# Minibinder design against a Patescibacteria GIY-YIG protein

The target is a GIY-YIG domain-containing protein from the Patescibacteria group, possibly one domain of it.

Target sequence: MPRILTWSSLQLLESSIIDNLPQEAGVYRLSYKSADGPYYVFYVGQADNIRERLTQHLNGINTNPCVTTYIKNLKCYFVYTLIAESNLRKDIERTNYDHFKPKCNVQMPAGNFIDINYN

Starting minibinder: QQLLLDSVLQDFAVEALDEASEYYRKNYEKYKREMKGSKASAKAIEKRMREDFDEAFSDAFERIKRERLQ

Modelled complex:
């Protein structure tokens, strides 16, 4: 039986939206919208402060060049779930990586696989 | 007509990103090994990774546009 997480709605990756996020720990996914409709996840992460981390990505700070270039050239979006416990965040991050196989995550995250909902 | 062109250019950008990402993935372990060899060189290698990715993307995007928009 999967662990039930509360994922946010899909939100546009822009400063006006990010500035309203809670300064809390969580797990997030970055996606772009294809021209024909579907959204594709290209990066998964976790952070002690999701507002701060998403701001860094938007501004290309402490962000790998793959993520920076997707954000620079495509209309990008995010979802997140607030998770206070560090080990659980690492497990969710790893599980997202296994599920979405995001192109910009070149290293496998350290966490363990766990059974979760994805939205 | 402009909306169709914008959609087509987005598709080309996605293709170019796929190529650049594959290049980055294939070369990541090489960069990682070079970084491990010297702390002083890690910052320089990180800069080169960014430059190499930007070049791979730009070259692919311009090539794809030229091939498809003739």
């Amino acid at each position: 039986m999967p662990r039930i997480l509360t994922w946010s709605s899909l939100q546009l990756l822009e400063s006006s939206i990010i500035d309203n996020l809670p300064q809390e720990a969580g797990v997030y996914r970055l996606s772009y919208k294809s021209a024909d409709g579907p959204y594709y996840v290209f990066y998964v992460g976790q952070a002690d402060n999701i507002r701060e981390r998403l701001t860094q990505h938007l501004n290309g700070i402490n962000t790998n060049p793959c993520v920076t270039t997707y954000i620079k050239n495509l209309k990008c979006y995010f979802v997140y779930t607030l998770i206070a416990e560090s080990n659980l965040r690492k497990d969710i991050e790893r599980t997202n990586y296994d599920h979405f196989k995001p192109k910009c995550n070149v290293q496998m995250p350290a966490g363990n696989f766990i059974d979760i909902n994805y939205n | 007509q402009q909306l169709l062109l914008d959609s087509v250019l987005q598709d080309f950008a996605v293709e170019a990103l796929d190529e650049a990402s594959e290049y980055y993935r294939k070369n990541y372990e090489k960069y990682k090994r070079e970084m491990k060899g010297s702390k002083a060189s890690a910052k320089a290698i990180e800069k080169r990774m960014r430059e190499d990715f930007d070049e791979a993307f730009s070259d692919a995007f311009e090539r794809i546009k030229r091939e498809r928009l003739q």

All structures and binding outcomes here come from computational prediction, not measurement.

## 1. Q10L and D18V

On the binder's first helix, Q10 hydrogen-bonds to the backbone of target K33 and rests on L74, while D18 grazes target Y70 and K103. Predicted binding is much weaker, and the mutant has no reliable pose. Leucine cannot make glutamine's side-chain hydrogen bond, though either swap could be responsible.

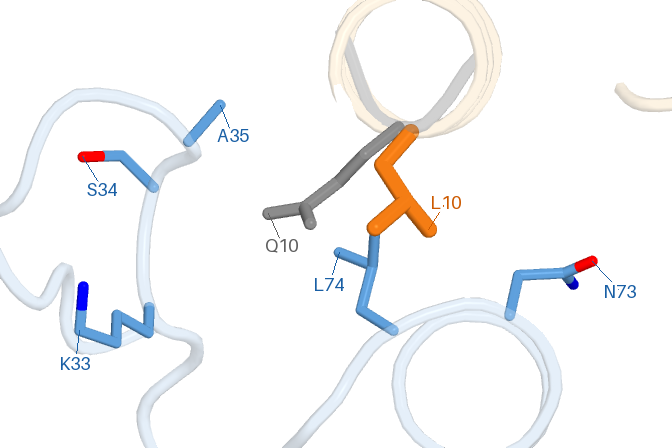
Q10L overlaid on the earlier pose near target K33 and L74, with the old side chain gray, the new one orange and target residues blue. Throughout, dashed lines are the polar contacts of just the one model drawn; the text goes by what most predictions agree on, which may be fewer bonds.

## 2. Y24H and D54N

Binder Y24, on helix 1, lies against target N64, P65, C66 and V106. Binder D54, on helix 2, only brushes target T69. Predicted binding is essentially unchanged, so the starting design remains the current lead. H24 keeps only the V106 contact and N54 stays peripheral, suggesting that a smaller ring is tolerated at 24.

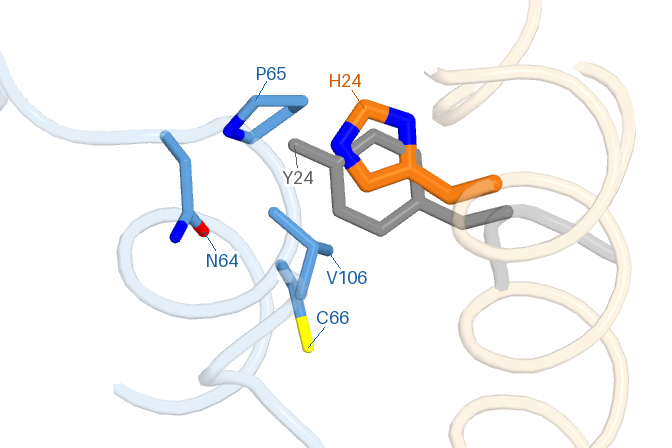
Y24H with target N64, P65, C66 and V106.

## 3. Y28L and R50A

Binder Y28 contacts target V106 and Q107, hydrogen-bonding to the latter. Binder R50 bonds to the backbone of target T63 and leans on P65. This mutant underperforms badly in silico. L28 retains only V106, and A50 hardly reaches P65. New hydrogen bonds from binder D18 and D54 apparently cannot offset the combined loss.

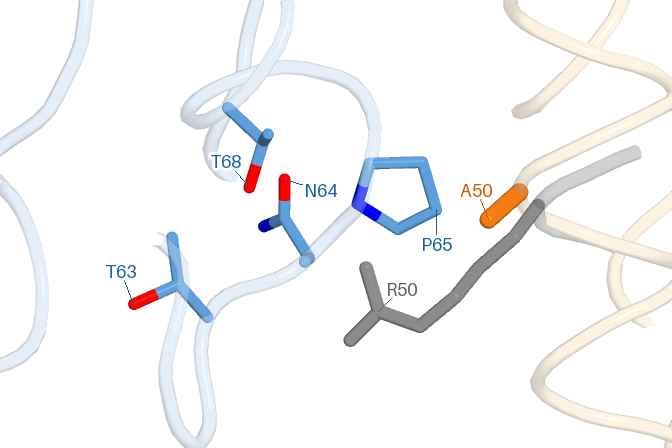
R50A with target T63, N64, P65 and T68.

## 4. Q10L and L17V

Binder Q10 supplies the backbone bond to target K33, and binder L17 sits against target T69, Y70 and L74. The predicted effect is strongly negative. L10 touches target A35 and L74 but forfeits the bond, while V17 keeps leucine's partners. The missing bond or a poorer fit of the shorter, beta-branched valine could explain it.

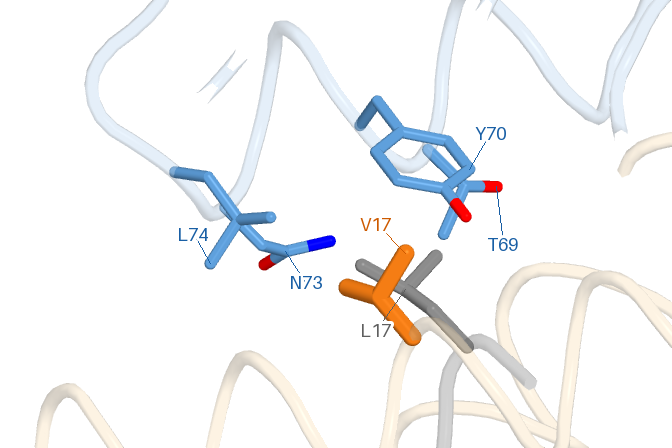
L17V with target T69, Y70, N73 and L74.

## 5. V14M and F53Y

Binder V14 nestles against target Y32 and L74, and binder F53, on helix 2, covers target P65, C66 and T69. Predicted binding is sharply reduced. Both replacements keep their partners, and M14 adds target S34, so the contacts offer no explanation. The extra bulk may fit poorly at either site.

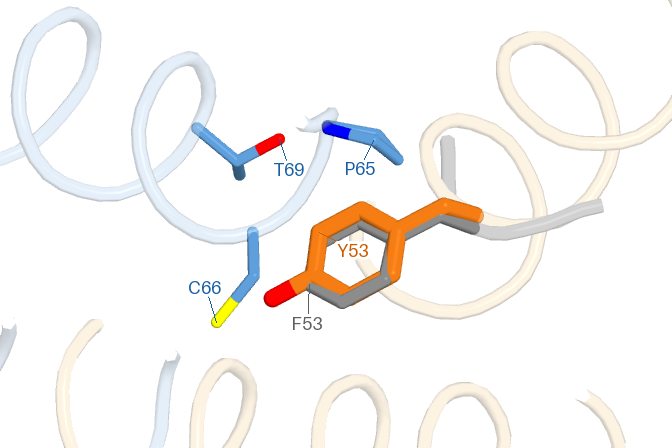
F53Y with target P65, C66 and T69.

## 6. Q10K and F57D

Binder Q10 bonds to target K33, and binder F57 lies on target T69 and N73. Predicted binding is far weaker, with no dependable pose. Aspartate puts a charge where an aromatic ring covered the target, a plausible penalty, but lysine at 10 may also contribute.

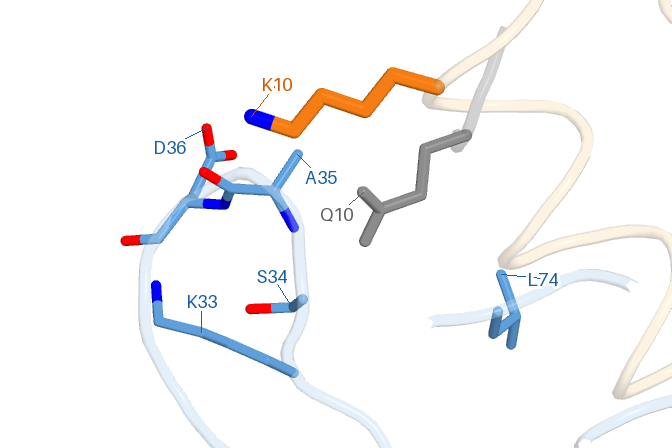
Q10K overlaid on the earlier pose near target K33, A35 and L74.

## 7. E22D and Y24W

Binder E22 has no steady partner, while binder Y24 spans target N64, P65, C66 and V106. The mutant outperforms the starting design in silico and becomes the current lead.

D22 forms a salt bridge with target K103, and W24 adds target C104 to tyrosine's contacts. Binder S21 and M49 now reach target K103 and P65 respectively, although binder Y28 loses its hydrogen bond. The charge pair and the broader ring are both plausible contributors.

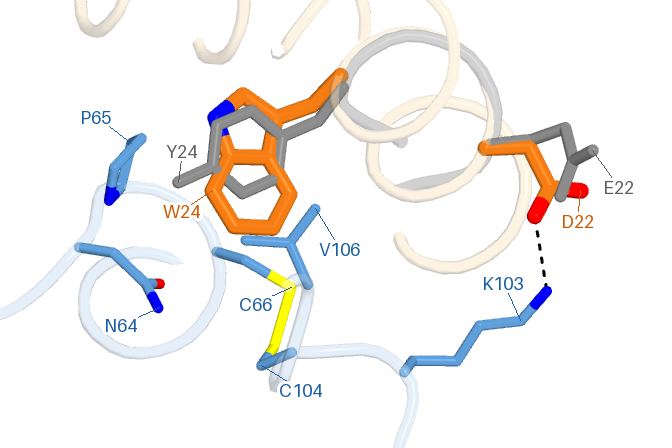
Y24W and E22D with target P65, C66, K103, C104 and V106.

## 8. L17Y and F53M

Binder L17 meets target T69, Y70 and L74, and binder F53 meets target P65, C66 and T69. Predicted binding is greatly reduced against the current lead, and the pose is uncertain. Tyrosine may crowd the leucine site, or flexible methionine may replace a flat ring poorly.

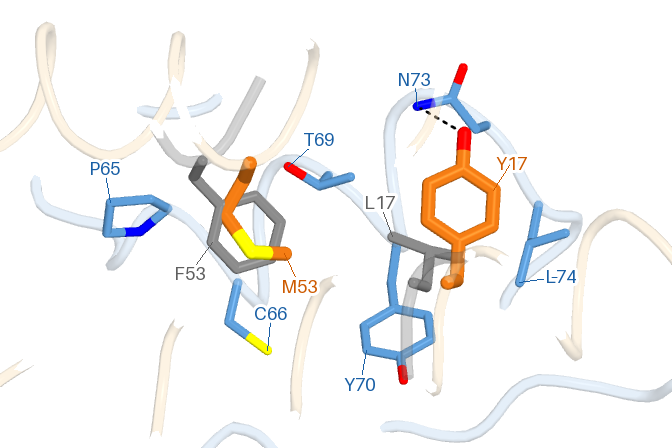
L17Y and F53M with target P65, C66, T69, Y70 and L74.

## 9. V14A and L17I

Binder V14 and L17, a helical turn apart, share target L74. V14 also touches target Y32, and L17 touches T69 and Y70. Predicted binding is weaker. A14 keeps its partners, but I17 loses L74, binder Q10 loses its backbone bond, and binder W24 leaves target C66 and C104. Altered packing may shift the whole helix.

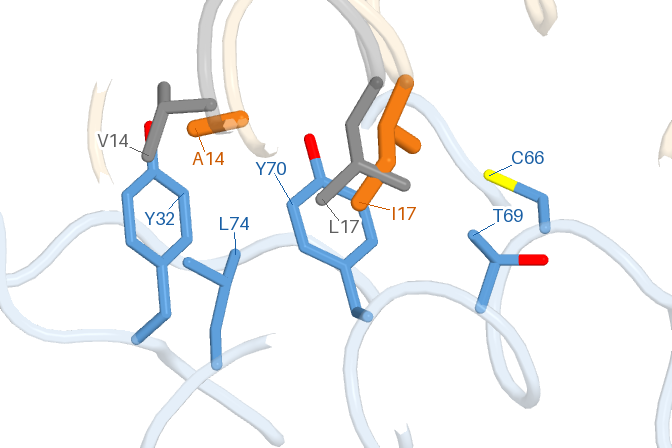
L17I and V14A with target Y32, T69, Y70 and L74.

## 10. S7E and D54R

Binder S7 skims target A35, and binder D54 skims target T69. The predicted effect is about neutral, and neither swap is kept. E7 gains contact with A35 but approaches the like-charged target D36, so the effects may cancel. R54 finds no steady partner.

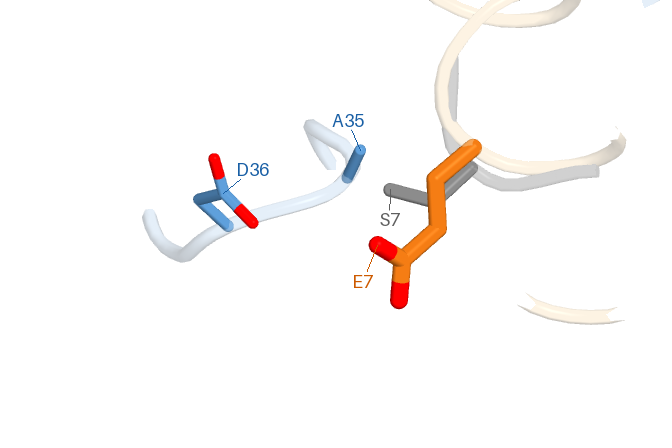
S7E with target A35 and D36.

## 11. L17N and D18Q

Binder L17 rests on target T69, Y70 and L74, and in the current lead binder D18 forms a salt bridge with target K103. The mutant underperforms severely in silico and yields no trustworthy pose. A polar amide on a largely hydrophobic patch and the loss of a charge pair could each be costly.

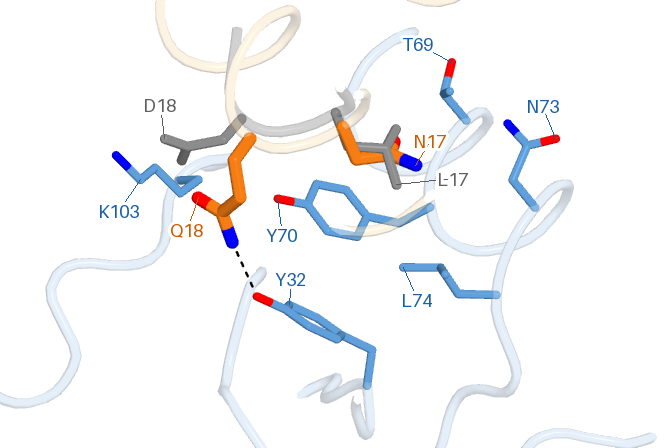
L17N and D18Q with target T69, Y70, L74 and K103.

## 12. L17M and F53W

Binder L17, against target Y70 and L74, and binder F53, against target P65 and C66, both touch target T69. The predicted effect is heavily negative. Both replacements keep these partners, and W53 even hydrogen-bonds to T69. However, binder Q10 loses its backbone bond, D18 its salt bridge and W24 its contact with target C104. Reshaping the core may displace the surrounding contacts.

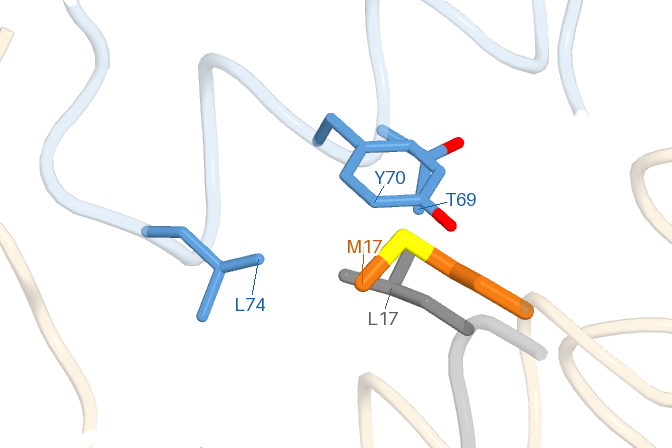
L17M with target T69, Y70 and L74.

## 13. A13L and R25N

Binder A13 grazes target L74. Binder R25 hydrogen-bonds to the backbones of target K103 and N105 and lies against V106. Predicted binding is about the same, so the current lead stands. L13 remains marginal, while N25 keeps the K103 bond and V106 contact. Arginine's charge and its N105 bond therefore look dispensable.

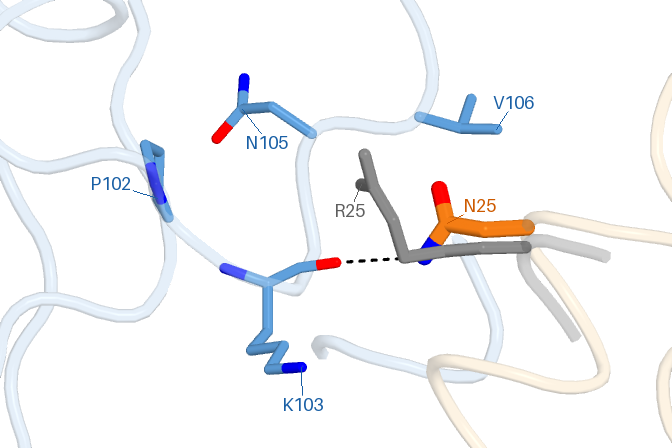
R25N with target P102, K103, N105 and V106.

## 14. R50D and F53L

Binder R50 bonds to the backbone of target T63 and shares target P65 with binder F53, which also covers C66 and T69. Predicted binding is substantially weaker. D50 keeps only P65, L53 retains the ring's partners, and binder W24 and M49 lose target C104 and P65 respectively. Smaller side chains may leave this patch underfilled, despite a new salt bridge from binder D54 to target K72.

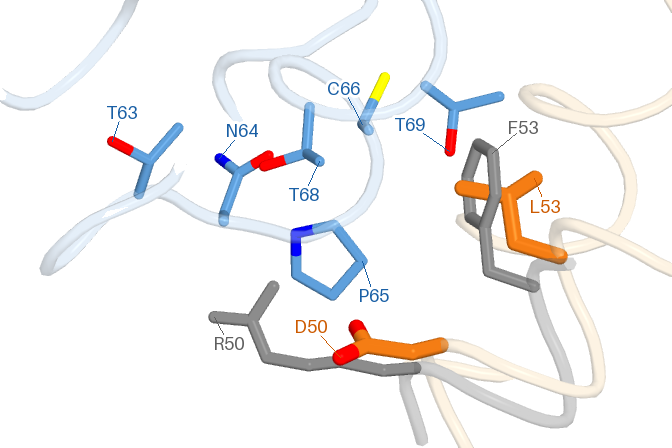
F53L and R50D with target T63, P65, C66 and T69.

## 15. M49E and R50Q

Binder M49 and R50 both touch target P65, and R50 also bonds to the backbone of target T63. Predicted binding is improved, and this mutant becomes the current lead.

E49 still meets P65. Q50 gives up T63 but contacts target P65 and T68 and hydrogen-bonds to T69. Binder D54 also bonds to T69, and binder Y28 regains its bond to target Q107. This polar network probably helps, though neither swap is tested alone. It also suggests that losing the T63 bond cannot by itself explain mutants 3 and 14.

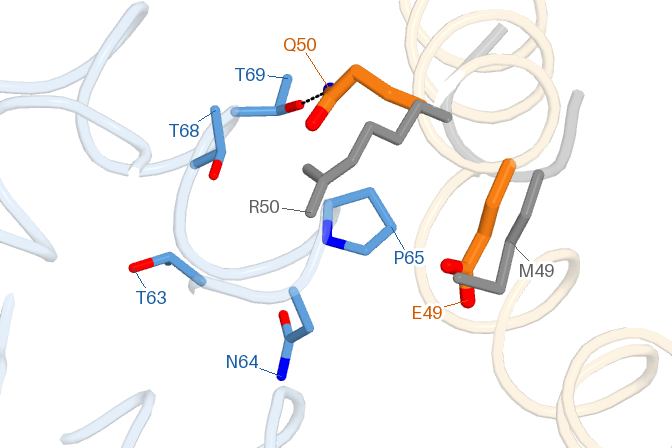
R50Q and M49E with target T63, P65, T68 and T69.

## 16. S21K and D54S

Binder S21 sits against target K103, and binder D54 now hydrogen-bonds to target T69. Against the current lead, predicted binding is greatly reduced. K21 reaches target C66 and K103, S54 makes no steady contact, and binder D22 loses its salt bridge. Lysine may crowd or repel K103. The lost T69 bond may matter too, although position 54 tolerated swaps in leads that lacked it.

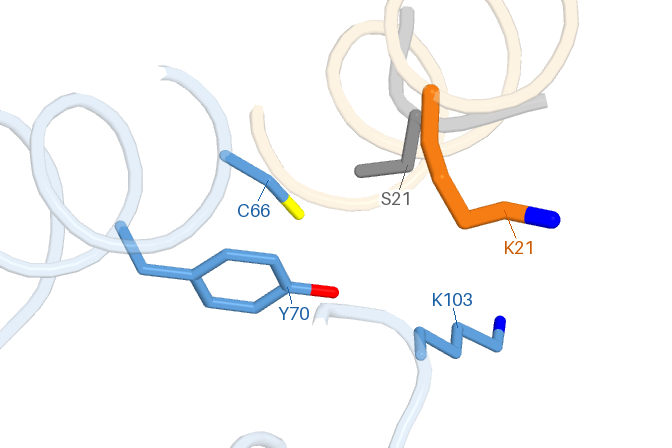
S21K with target C66, Y70 and K103.

## 17. R25D and F53Q

Binder R25 holds the target loop at K103, N105 and V106, while binder F53 covers target P65, C66 and T69. This mutant underperforms by a wide margin in silico. D25 merely brushes V106, and Q53 keeps its partners with a polar side chain. Unlike the tolerated asparagine, aspartate cannot donate a side-chain hydrogen bond, but losing the ring at 53 could matter as much.

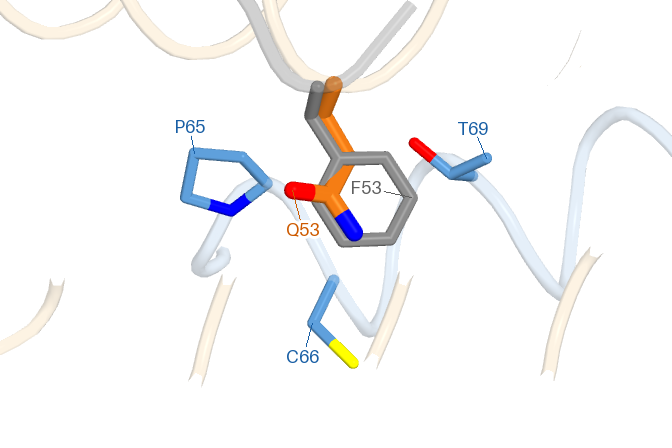
F53Q with target P65, C66 and T69.

## 18. W24V and R25S

Binder W24 spans target N64 to C66, C104 and V106, and binder R25 grips the K103 to V106 loop. The predicted effect is strongly negative. Neither V24 nor S25 keeps a steady contact, binder Y28 leaves target Q107, and binder D54 loses its bond to target T69. The short side chains probably cannot reach the loops, loosening this end of the interface.

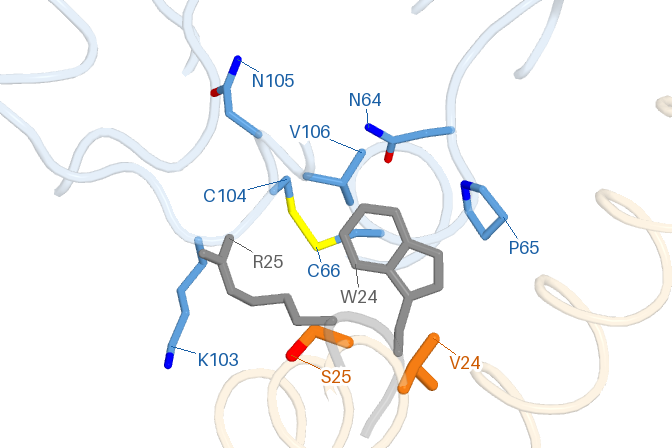
W24V and R25S with target P65, C66, K103, C104 and V106.

## The resulting design

Mutant 15 is the best overall, carrying E22D, Y24W, M49E and R50Q. It outperforms the starting design in silico, and its interface is modelled with confidence.

Final sequence: QQLLLDSVLQDFAVEALDEASDYWRKNYEKYKREMKGSKASAKAIEKREQEDFDEAFSDAFERIKRERLQ

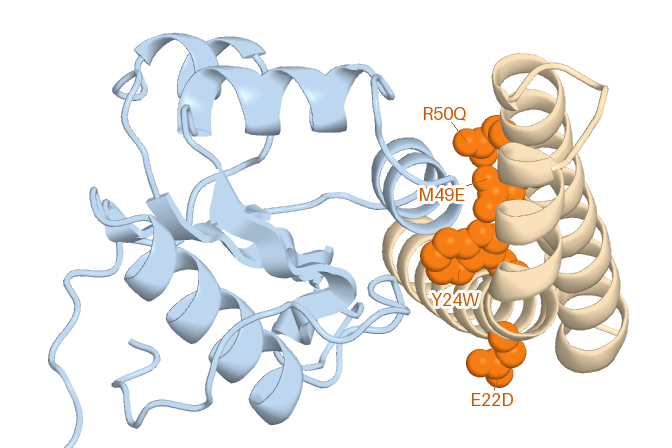
The final complex, with the target pale blue, the binder pale orange and side chains that differ from the start as orange spheres.

## What the predictions favor

Because swaps come in pairs, preferences at single positions are inferences. The predictions favor a closely fitted hydrophobic core: binder V14 and L17 on target Y32, T69, Y70 and L74, with binder F53 and F57 along the target helix from P65 to N73. Every mutant altering these positions has weaker predicted binding, even with conservative replacements.

At the target's loops, the predictions favor a ring at binder position 24, with tryptophan reaching furthest, a hydrogen-bond donor such as arginine or asparagine at 25, and tyrosine at 28. Target K103 suits binder aspartates at 18 and 22, with a small neutral residue at 21. Binder Q10 bonds to the backbone of target K33, and binder Q50 and D54 give target T69 polar partners, with E49 nearby on P65. Binder positions 7 and 13 appear permissive.

The predictions argue against resizing the core or making it polar, placing a positive charge beside target K103, and shortening binder positions 24 and 25 together.